The starting design is a helical minibinder of 65 residues that rests two of its helices and its N-terminal loop against the target, an IPExxxVDY family protein from Flavobacteriales.

Target sequence: MKTHHTLHCTQEYEFITLAINSHSRGYKLCWNLNKSLGLSFKMTDNHIISKELIFTRYEAKDDDGRSFNLLPNLSKKGYLIPSQSRINYFLLINNSNWDNIKDKFLSKLRAINDILLVRELDVEKIKNSDRLIIYDKKN

Starting binder sequence: MSENYRDMSPEERKEVFKEAAEELKKESGGPVTIEKFVAFMAIFPPENNKSEFAVGLEVLKEVNQ

The two are predicted to dock like this:
């Protein structure tokens, strides 16, 4: 009989989540992100929660292979994270060096004129935050 | 509200390209270069793909007039 306690896995939130308020459409926000951050956001495969909850996804990678994903919070049929309905977009950052780069990165984001607000989310305290997990290329 | 680009009709997609080209023209203070517009077009999926690119170039020509 194996004990249940040896199977703890806490890797579901290895990415940083930024909440972004912007009234721009996703492609325009991406254009401004690319220009300001020197990234190459491109529309890629949709982020699918269910048959009716389908969200446009934009993905970029930097020169070091770090990935960035932009997801709108609202689709035709509902919200990705309903408890956070005032958030327009989530920016998901896979970078283990975040603590060292975050001040400069956030400063650049906040300088973009169609970004109204940016804040880091504590996803462990948010209902349905498992929906933010991008299942592409997982170990 | 939010919209999926892939759910748009060809007419709606052309309108997106027109809006983008007008914004780029505003930023540049003059005609939008092909290189800049191609960089914008790279955000969108390469559908079947000469048709989307051809529509984009048609829109750019009209906006630059």
């Amino acid at each position: 009989m194996k004990t249940h306690h040896t199977l703890h896995c806490t890797q579901e939130y290895e990415f940083i989540t930024l909440a972004i308020n912007s009234h721009s459409r996703g492609y325009k926000l991406c254009w401004n992100l690319n220009k300001s951050l020197g990234l190459s956001f491109k529309m890629t495969d949709n982020h699918i929660i269910s048959k009716e909850l389908i969200f446009t996804r934009y993905e970029a990678k930097d020169d070091d292979g770090r990935s960035f994903n932009l997801l709108p919070n609202l689709s035709k049929k509902g919200y990705l994270i309903p408890s956070q309905s005032r958030i327009n977009y989530f920016l998901l950052i896979n970078n283990s060096n975040w603590d060292n780069i975050k001040d400069k990165f956030l400063s650049k984001l906040r300088a973009i004129n169609d970004i109204l607000l940016v804040r880091e989310l504590d996803v462990e305290k948010i209902k349905n935050s498992d929906r933010l997990i991008i299942y592409d290329k997982k170990n | 509200m939010s919209e999926n680009y892939r759910d748009m009709s060809p007419e709606e997609r052309k309108e997106v390209f027109k809006e983008a080209a007008e914004e780029l023209k505003k930023e540049s203070g003059g005609p939008v270069t092909i290189e800049k517009f191609v960089a914008f077009m790279a955000i969108f999926p390469p559908e079947n793909n000469k048709s989307e690119f051809a529509v984009g170039l048609e829109v750019l020509k009209e906006v630059n007039q």

From binder helix 2, Phe40 lies against target Tyr27 and Trp31, while Ile43 sits among target Tyr27, Cys30, Trp31 and Tyr58 and shares a backbone hydrogen bond with target Met43. Helix 1 meets target Tyr27, Lys28, Trp31 and Lys35, and the N-terminal loop reaches target Met43, Thr44, Asn46, Thr56 and Leu74. All structures, and the effect of every swap, are computed rather than measured. Each mutant is built on and compared with the template, the best design up to that point.

The first mutant combines E3D and A20V. Binder Glu3, in the N-terminal loop, only grazes target Arg25 and Thr56, and Ala20 in helix 1 has no stable target contact. Predicted affinity rises, and both swaps enter the template. Asp3 hydrogen bonds to target Tyr58 and the Gly26 backbone, and through its own backbone to Thr56, while Val20 stays off the target. The shorter acid may anchor the loop better, though the two swaps are not separated.

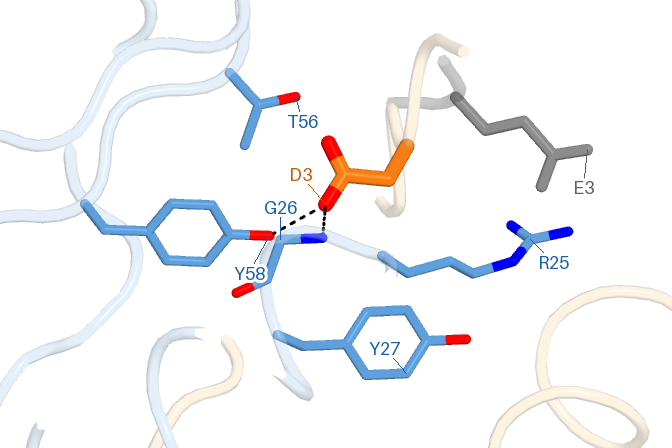
E3D near target Arg25, Gly26, Thr56 and Tyr58, with the old side chain gray, the new one orange and target residues blue. Each close-up shows one of several predicted models, with close polar atoms joined by dashes; the description keeps to bonds found in a majority of the models.

V16W and L24W enlarge two helix 1 residues that touch target Tyr27 and Trp31, respectively. The calculation strongly disfavors the pair. Each tryptophan keeps the same partner, but binder Glu19 loses its hydrogen bond to target Tyr27, and binder Glu27 its salt bridge to target Lys35. One or both rings probably crowd the helix's fit.

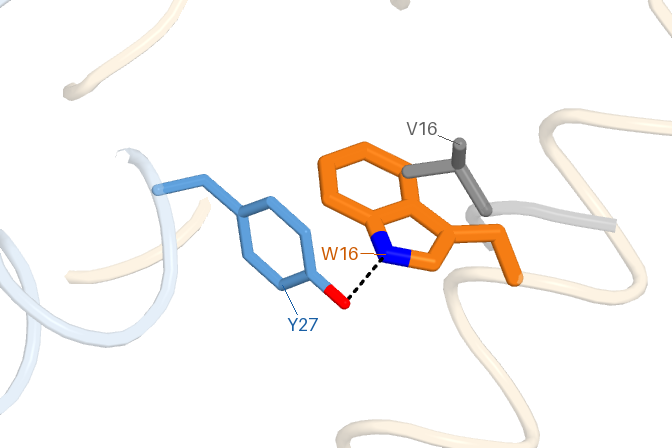
V16W beside target Tyr27.

Y5L replaces a loop tyrosine that leans on target Met43. Predicted affinity falls sharply. The mutant cannot be placed reliably on the target, so contacts offer no explanation, although the loop may need an aromatic ring here.

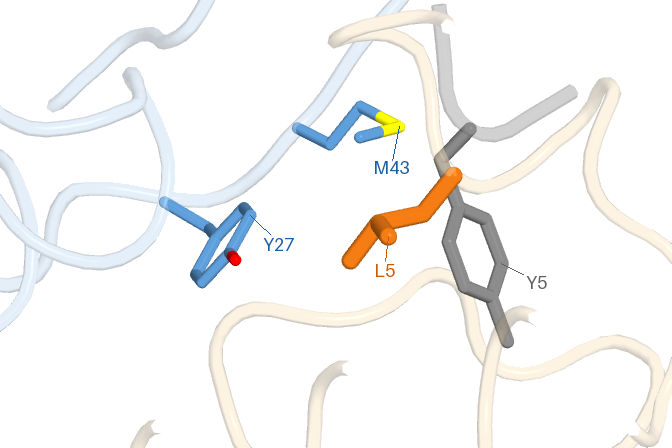
Y5L with target Tyr27 and Met43.

D3N puts an amide in place of the acid that bonds to target Gly26, Thr56 and Tyr58. The predicted effect is strongly negative. Asn3 makes none of these bonds and merely brushes target Arg25. Because the size hardly changes, the carboxylate seems to be what matters, perhaps as a charged acceptor near that arginine.

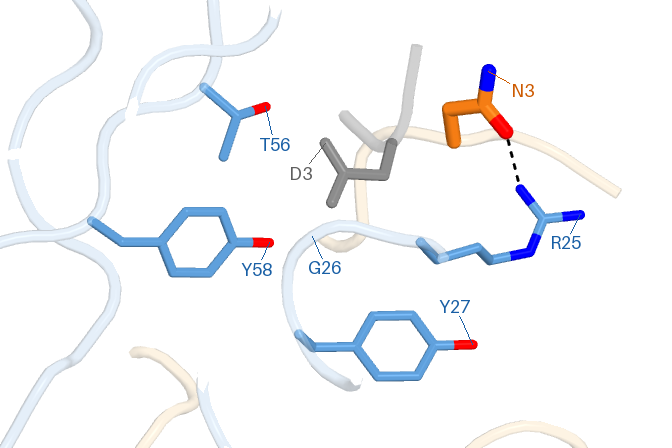
D3N among target Arg25, Gly26, Thr56 and Tyr58.

In the R6N and F44M mutant, the replaced residues are a loop arginine bonded to the backbone of target Thr44 and a helix 2 phenylalanine touching target Tyr27 and Met43. The pair is predicted to weaken binding greatly. No dependable bound arrangement emerges, and the loss cannot be assigned to either swap.

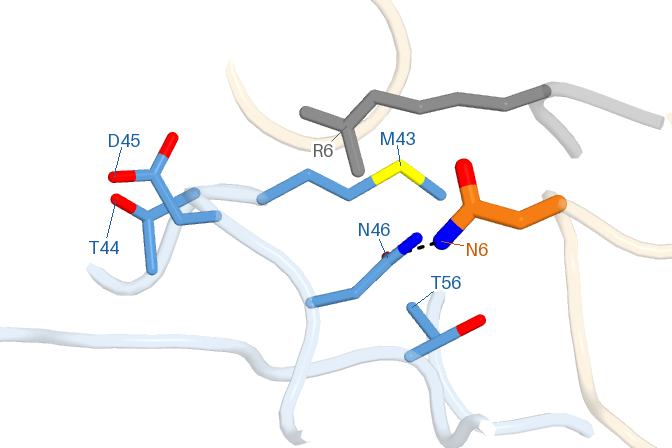
R6N near target Met43, Thr44, Asp45 and Asn46.

N4D adds a charge at a loop position that, in this template, only skims target Thr56. Predicted affinity is lower. Asp4 makes marginal contact with target Met43, Asn46 and Thr56, which does little to explain the result; a neutral amide able to donate hydrogen bonds may suit these neighbors better.

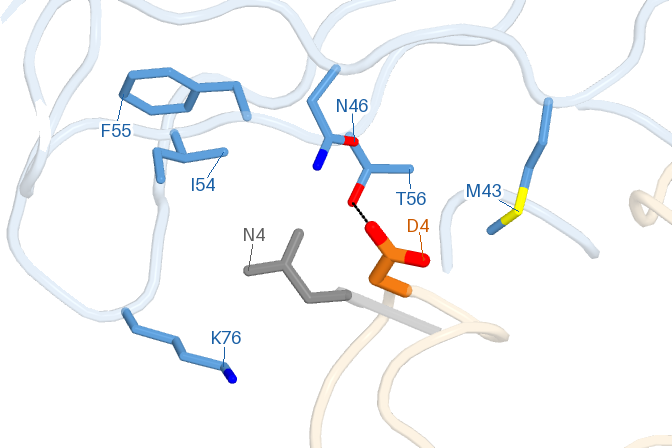
N4D with target Met43, Asn46 and Thr56.

I43M puts an unbranched side chain into the site lined by target Tyr27, Cys30, Trp31 and Tyr58. The swap is strongly disfavored by the calculation. The methionine keeps those partners and the backbone hydrogen bond, though binder Lys36 leaves target Trp31. The contacts hardly account for so large an effect, but a flexible chain may fill the site less snugly than isoleucine.

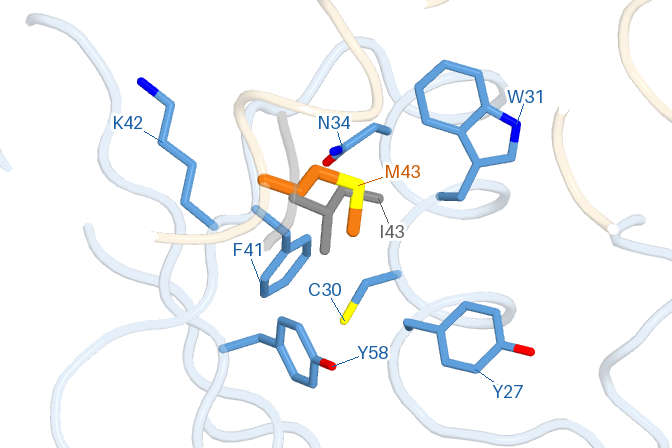
I43M among target Tyr27, Cys30, Trp31 and Tyr58.

A39E, P45L and V63F come together. Binder Ala39 in helix 2 touches target Trp31, Pro45 in the following loop touches target Met43, and Val63 in helix 3 has no lasting target contact. The predicted effect is positive, and all three are carried forward. Glu39 still lies against target Trp31, neither Leu45 nor Phe63 engages the target, and binder Phe44 loses target Met43. The contacts do not explain the gain, and no single swap can be credited.

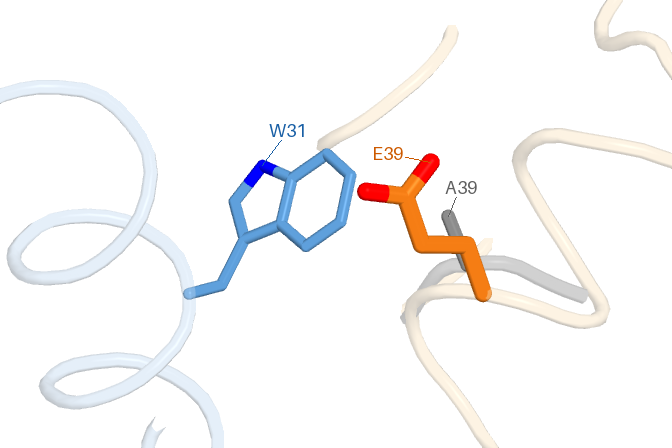
A39E beside target Trp31.

I43E, F44D and L45Y alter consecutive binder residues: Ile43 in its hydrophobic site, Phe44 against target Tyr27, and Leu45, which has no regular partner. Predicted affinity is far lower. The binder's placement becomes uncertain, plausibly because burying acids against a nonpolar surface is costly, though the swaps are not tested apart.

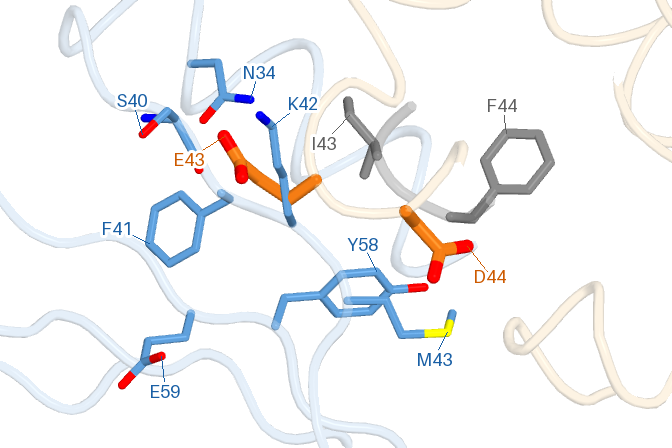
I43E and F44D, laid onto the template's pose, near target Lys42, Met43 and Tyr58.

D3E is next paired with I43K. Binder Asp3 now touches target Arg25 and Tyr27 and bonds to Gly26 and Tyr58, while Ile43 occupies its usual site. The calculation disfavors this mutant. The binder shifts, with Glu3 reaching target Asn88 and Tyr89 and Lys43 lying against target Lys42. The vacated hydrophobic site is a likely contributor.

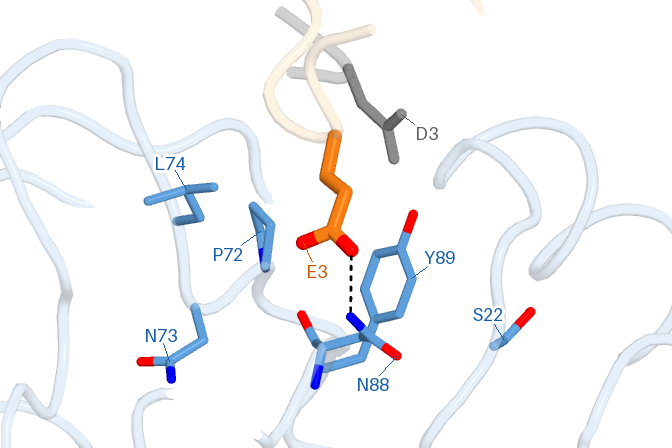
D3E near target Asn88 and Tyr89, with the template laid onto the new pose.

F40R replaces the helix 2 ring that spans target Tyr27, Lys28 and Trp31. Predicted affinity falls steeply. Arg40 retains only Trp31, and binder Leu24 and Glu27 lose contacts with that same tryptophan. A flexible cation probably covers this aromatic patch poorly and may be repelled by target Lys28.

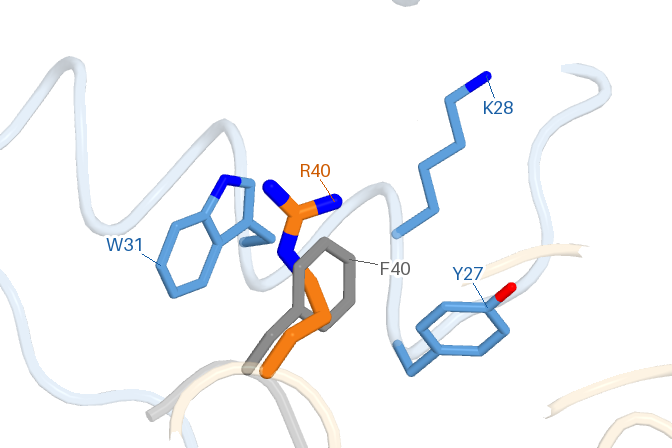
F40R with target Tyr27, Lys28 and Trp31.

I43F offers a larger, aromatic side chain to the site where isoleucine meets target Tyr27, Cys30, Trp31 and Tyr58. It is predicted to weaken binding substantially. The backbone hydrogen bond survives, but the ring lies against target Ser40 and Lys42 instead, suggesting that it is too bulky to enter.

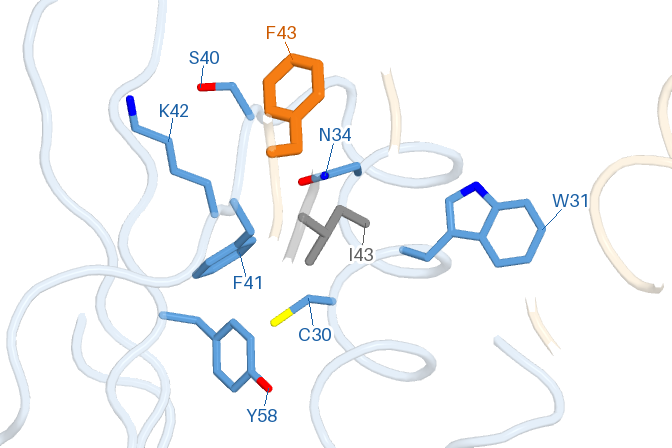
I43F with target Cys30, Trp31, Ser40 and Lys42.

I43V shortens the same isoleucine by one carbon while keeping its branching. The predicted effect is large and negative. Val43 has the same partners, but binder Glu27 loses contacts with target Trp31 and Lys35. Valine may underfill the site and subtly change how helix 1 sits.

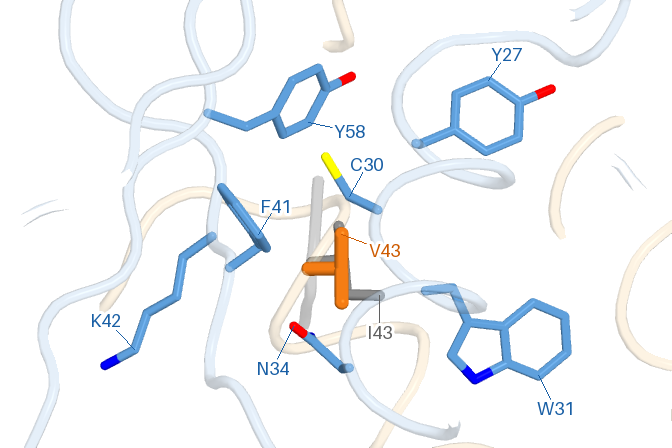
I43V among target Tyr27, Cys30, Trp31 and Tyr58.

I43K, now alone, puts a positive charge in place of that isoleucine. Predicted affinity is much lower, a larger drop than with D3E alongside. The lysine again leaves the site for target Lys42, the binder shifts, and Asp3 loses its bond to target Gly26. The nonpolar site appears unable to accommodate a long, charged chain.

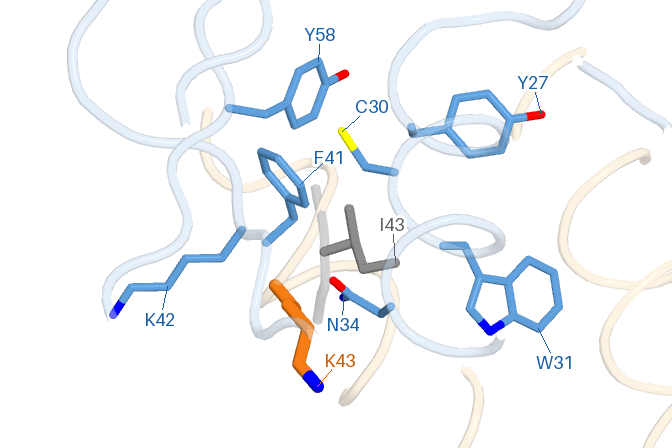
I43K with target Tyr27, Trp31, Lys42 and Tyr58.

Y5F removes the hydroxyl from binder Tyr5, which has no persistent target contact in the current template. The swap is favored by the calculation and joins the template. Phe5 only grazes target Met43, but neighboring Asn4 gains a hydrogen bond to target Thr56. Taken with Y5L, this suggests that the ring helps shape the loop and that the hydroxyl is unhelpful.

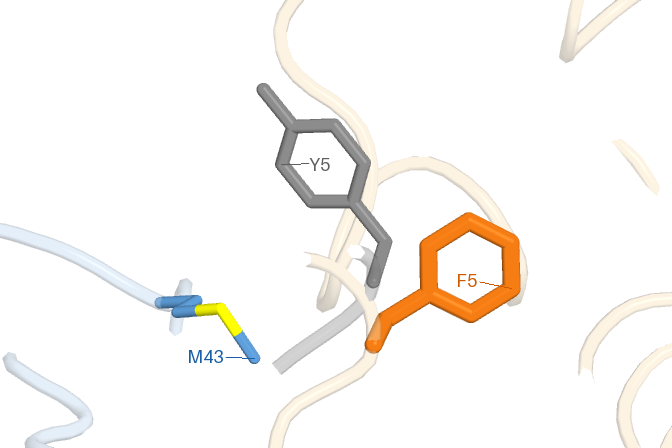
Y5F beside target Met43.

M1L, D3E and N4D all fall in the N-terminal loop. Here binder Met1 touches target Arg25, Asp3 has only faint contacts, and Asn4 meets target Met43 and bonds to Asn46 and Thr56. Predicted affinity is essentially unchanged, and the template is kept. Leu1 retains target Arg25, Glu3 bonds to the target Gly26 backbone, and binder Asp7 gains a salt bridge to target Lys76. These gains may offset the hydrogen bonds lost at position 4.

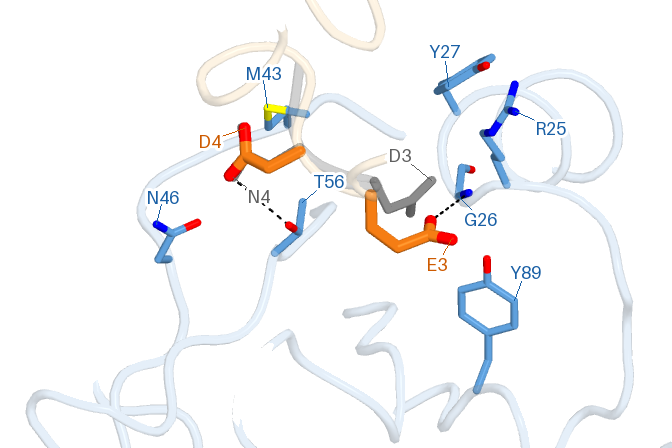
D3E and N4D near target Arg25, Gly26, Asn46 and Thr56.

F40L trades the ring lying across target Tyr27, Lys28 and Trp31 for a smaller aliphatic group. The calculation strongly disfavors it. Leu40 keeps Tyr27 and Trp31 but misses Lys28, and binder Glu27 loses its hydrogen bond to target Trp31. Hydrophobicity alone seems insufficient, and as with F40R the broad, flat ring is probably what is missing.

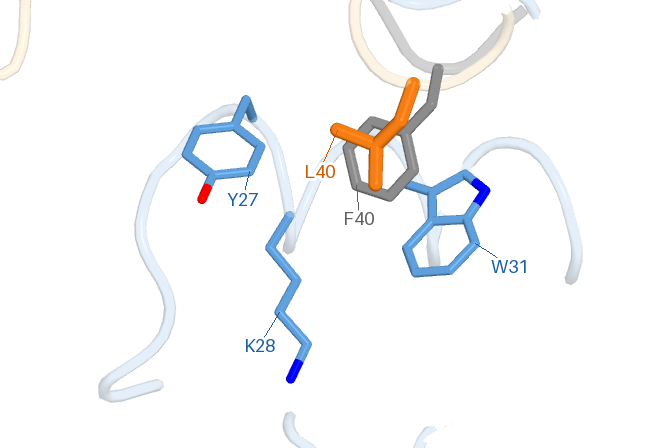
F40L with target Tyr27, Lys28 and Trp31.

N4D, I34F and I43Q change the asparagine bonded to target Asn46 and Thr56, a helix 2 residue off the interface, and the isoleucine in the hydrophobic site. Predicted affinity falls a long way. The binder shifts, Gln43 turns to target Lys42, Asp4 makes only slight contacts, and Phe34 stays clear of the target. The result fits earlier swaps at positions 4 and 43, but their shares are unknown.

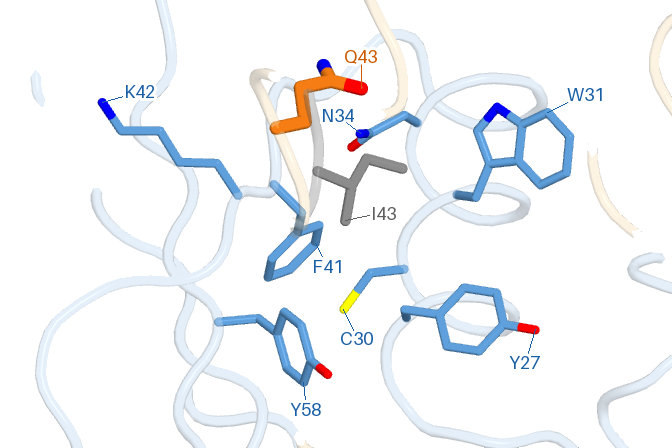
I43Q with target Tyr27, Trp31, Lys42 and Tyr58.

F40H and F44L replace two helix 2 rings that both touch target Tyr27, with Phe40 also covering Lys28 and Trp31. The pair is predicted to weaken binding greatly. His40 keeps target Tyr27 and Trp31 and hydrogen bonds to Lys28, and Leu44 still meets Tyr27, yet the binder shifts and its first two residues lose target Arg25. Reduced aromatic surface at either position may be responsible.

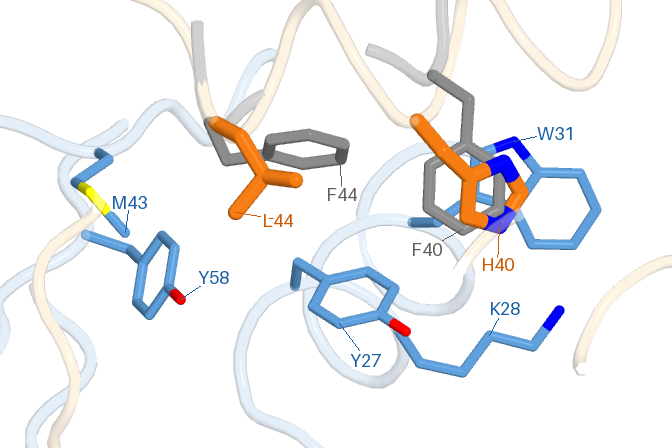
F40H and F44L near target Tyr27, Lys28, Trp31 and Met43.

The best design overall is the template established by Y5F, which carries E3D, Y5F, A20V, A39E, P45L and V63F. Its predicted affinity is far higher than that of the starting design, and its interface is modelled with confidence.

Final binder sequence: MSDNFRDMSPEERKEVFKEVAEELKKESGGPVTIEKFVEFMAIFLPENNKSEFAVGLEVLKEFNQ

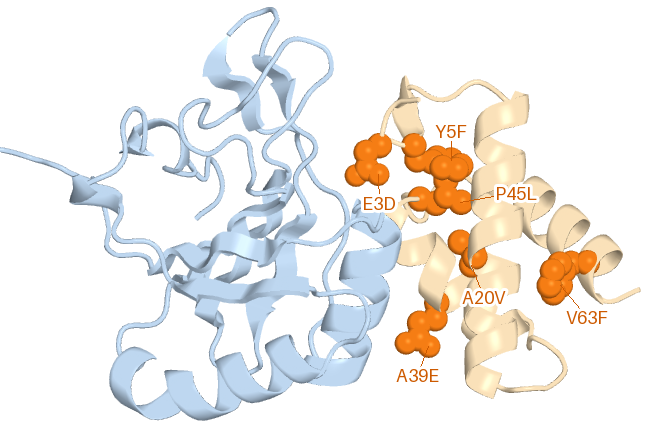
The final complex, with the target pale blue, the binder pale orange and side chains that differ from the start as orange spheres.

The predictions favor a binder that fits closely around target Tyr27 and Trp31. Binder position 43 calls for isoleucine, seated among these residues, Cys30 and Tyr58, with its backbone bonded to target Met43. Smaller, unbranched, aromatic and charged replacements are all disfavored, even when that bond persists. Position 40 is best as phenylalanine, and Phe44 is worth keeping, although it is changed only alongside other residues. Around this core, the favored design has modest hydrophobic side chains at binder positions 16 and 24, and its Glu19, Glu23 and Glu27 pair with target Tyr27, Lys28 and Lys35, respectively.

In the binder's N-terminal loop, the predictions favor an acid at position 3, asparagine at 4 to bond with target Asn46 and Thr56, and phenylalanine at 5, with Arg6 retained against the backbone of target Thr44. They argue against polar or charged side chains in the hydrophobic core of the interface, paired tryptophans at positions 16 and 24, and removal of either the charge at position 3 or the ring at position 5.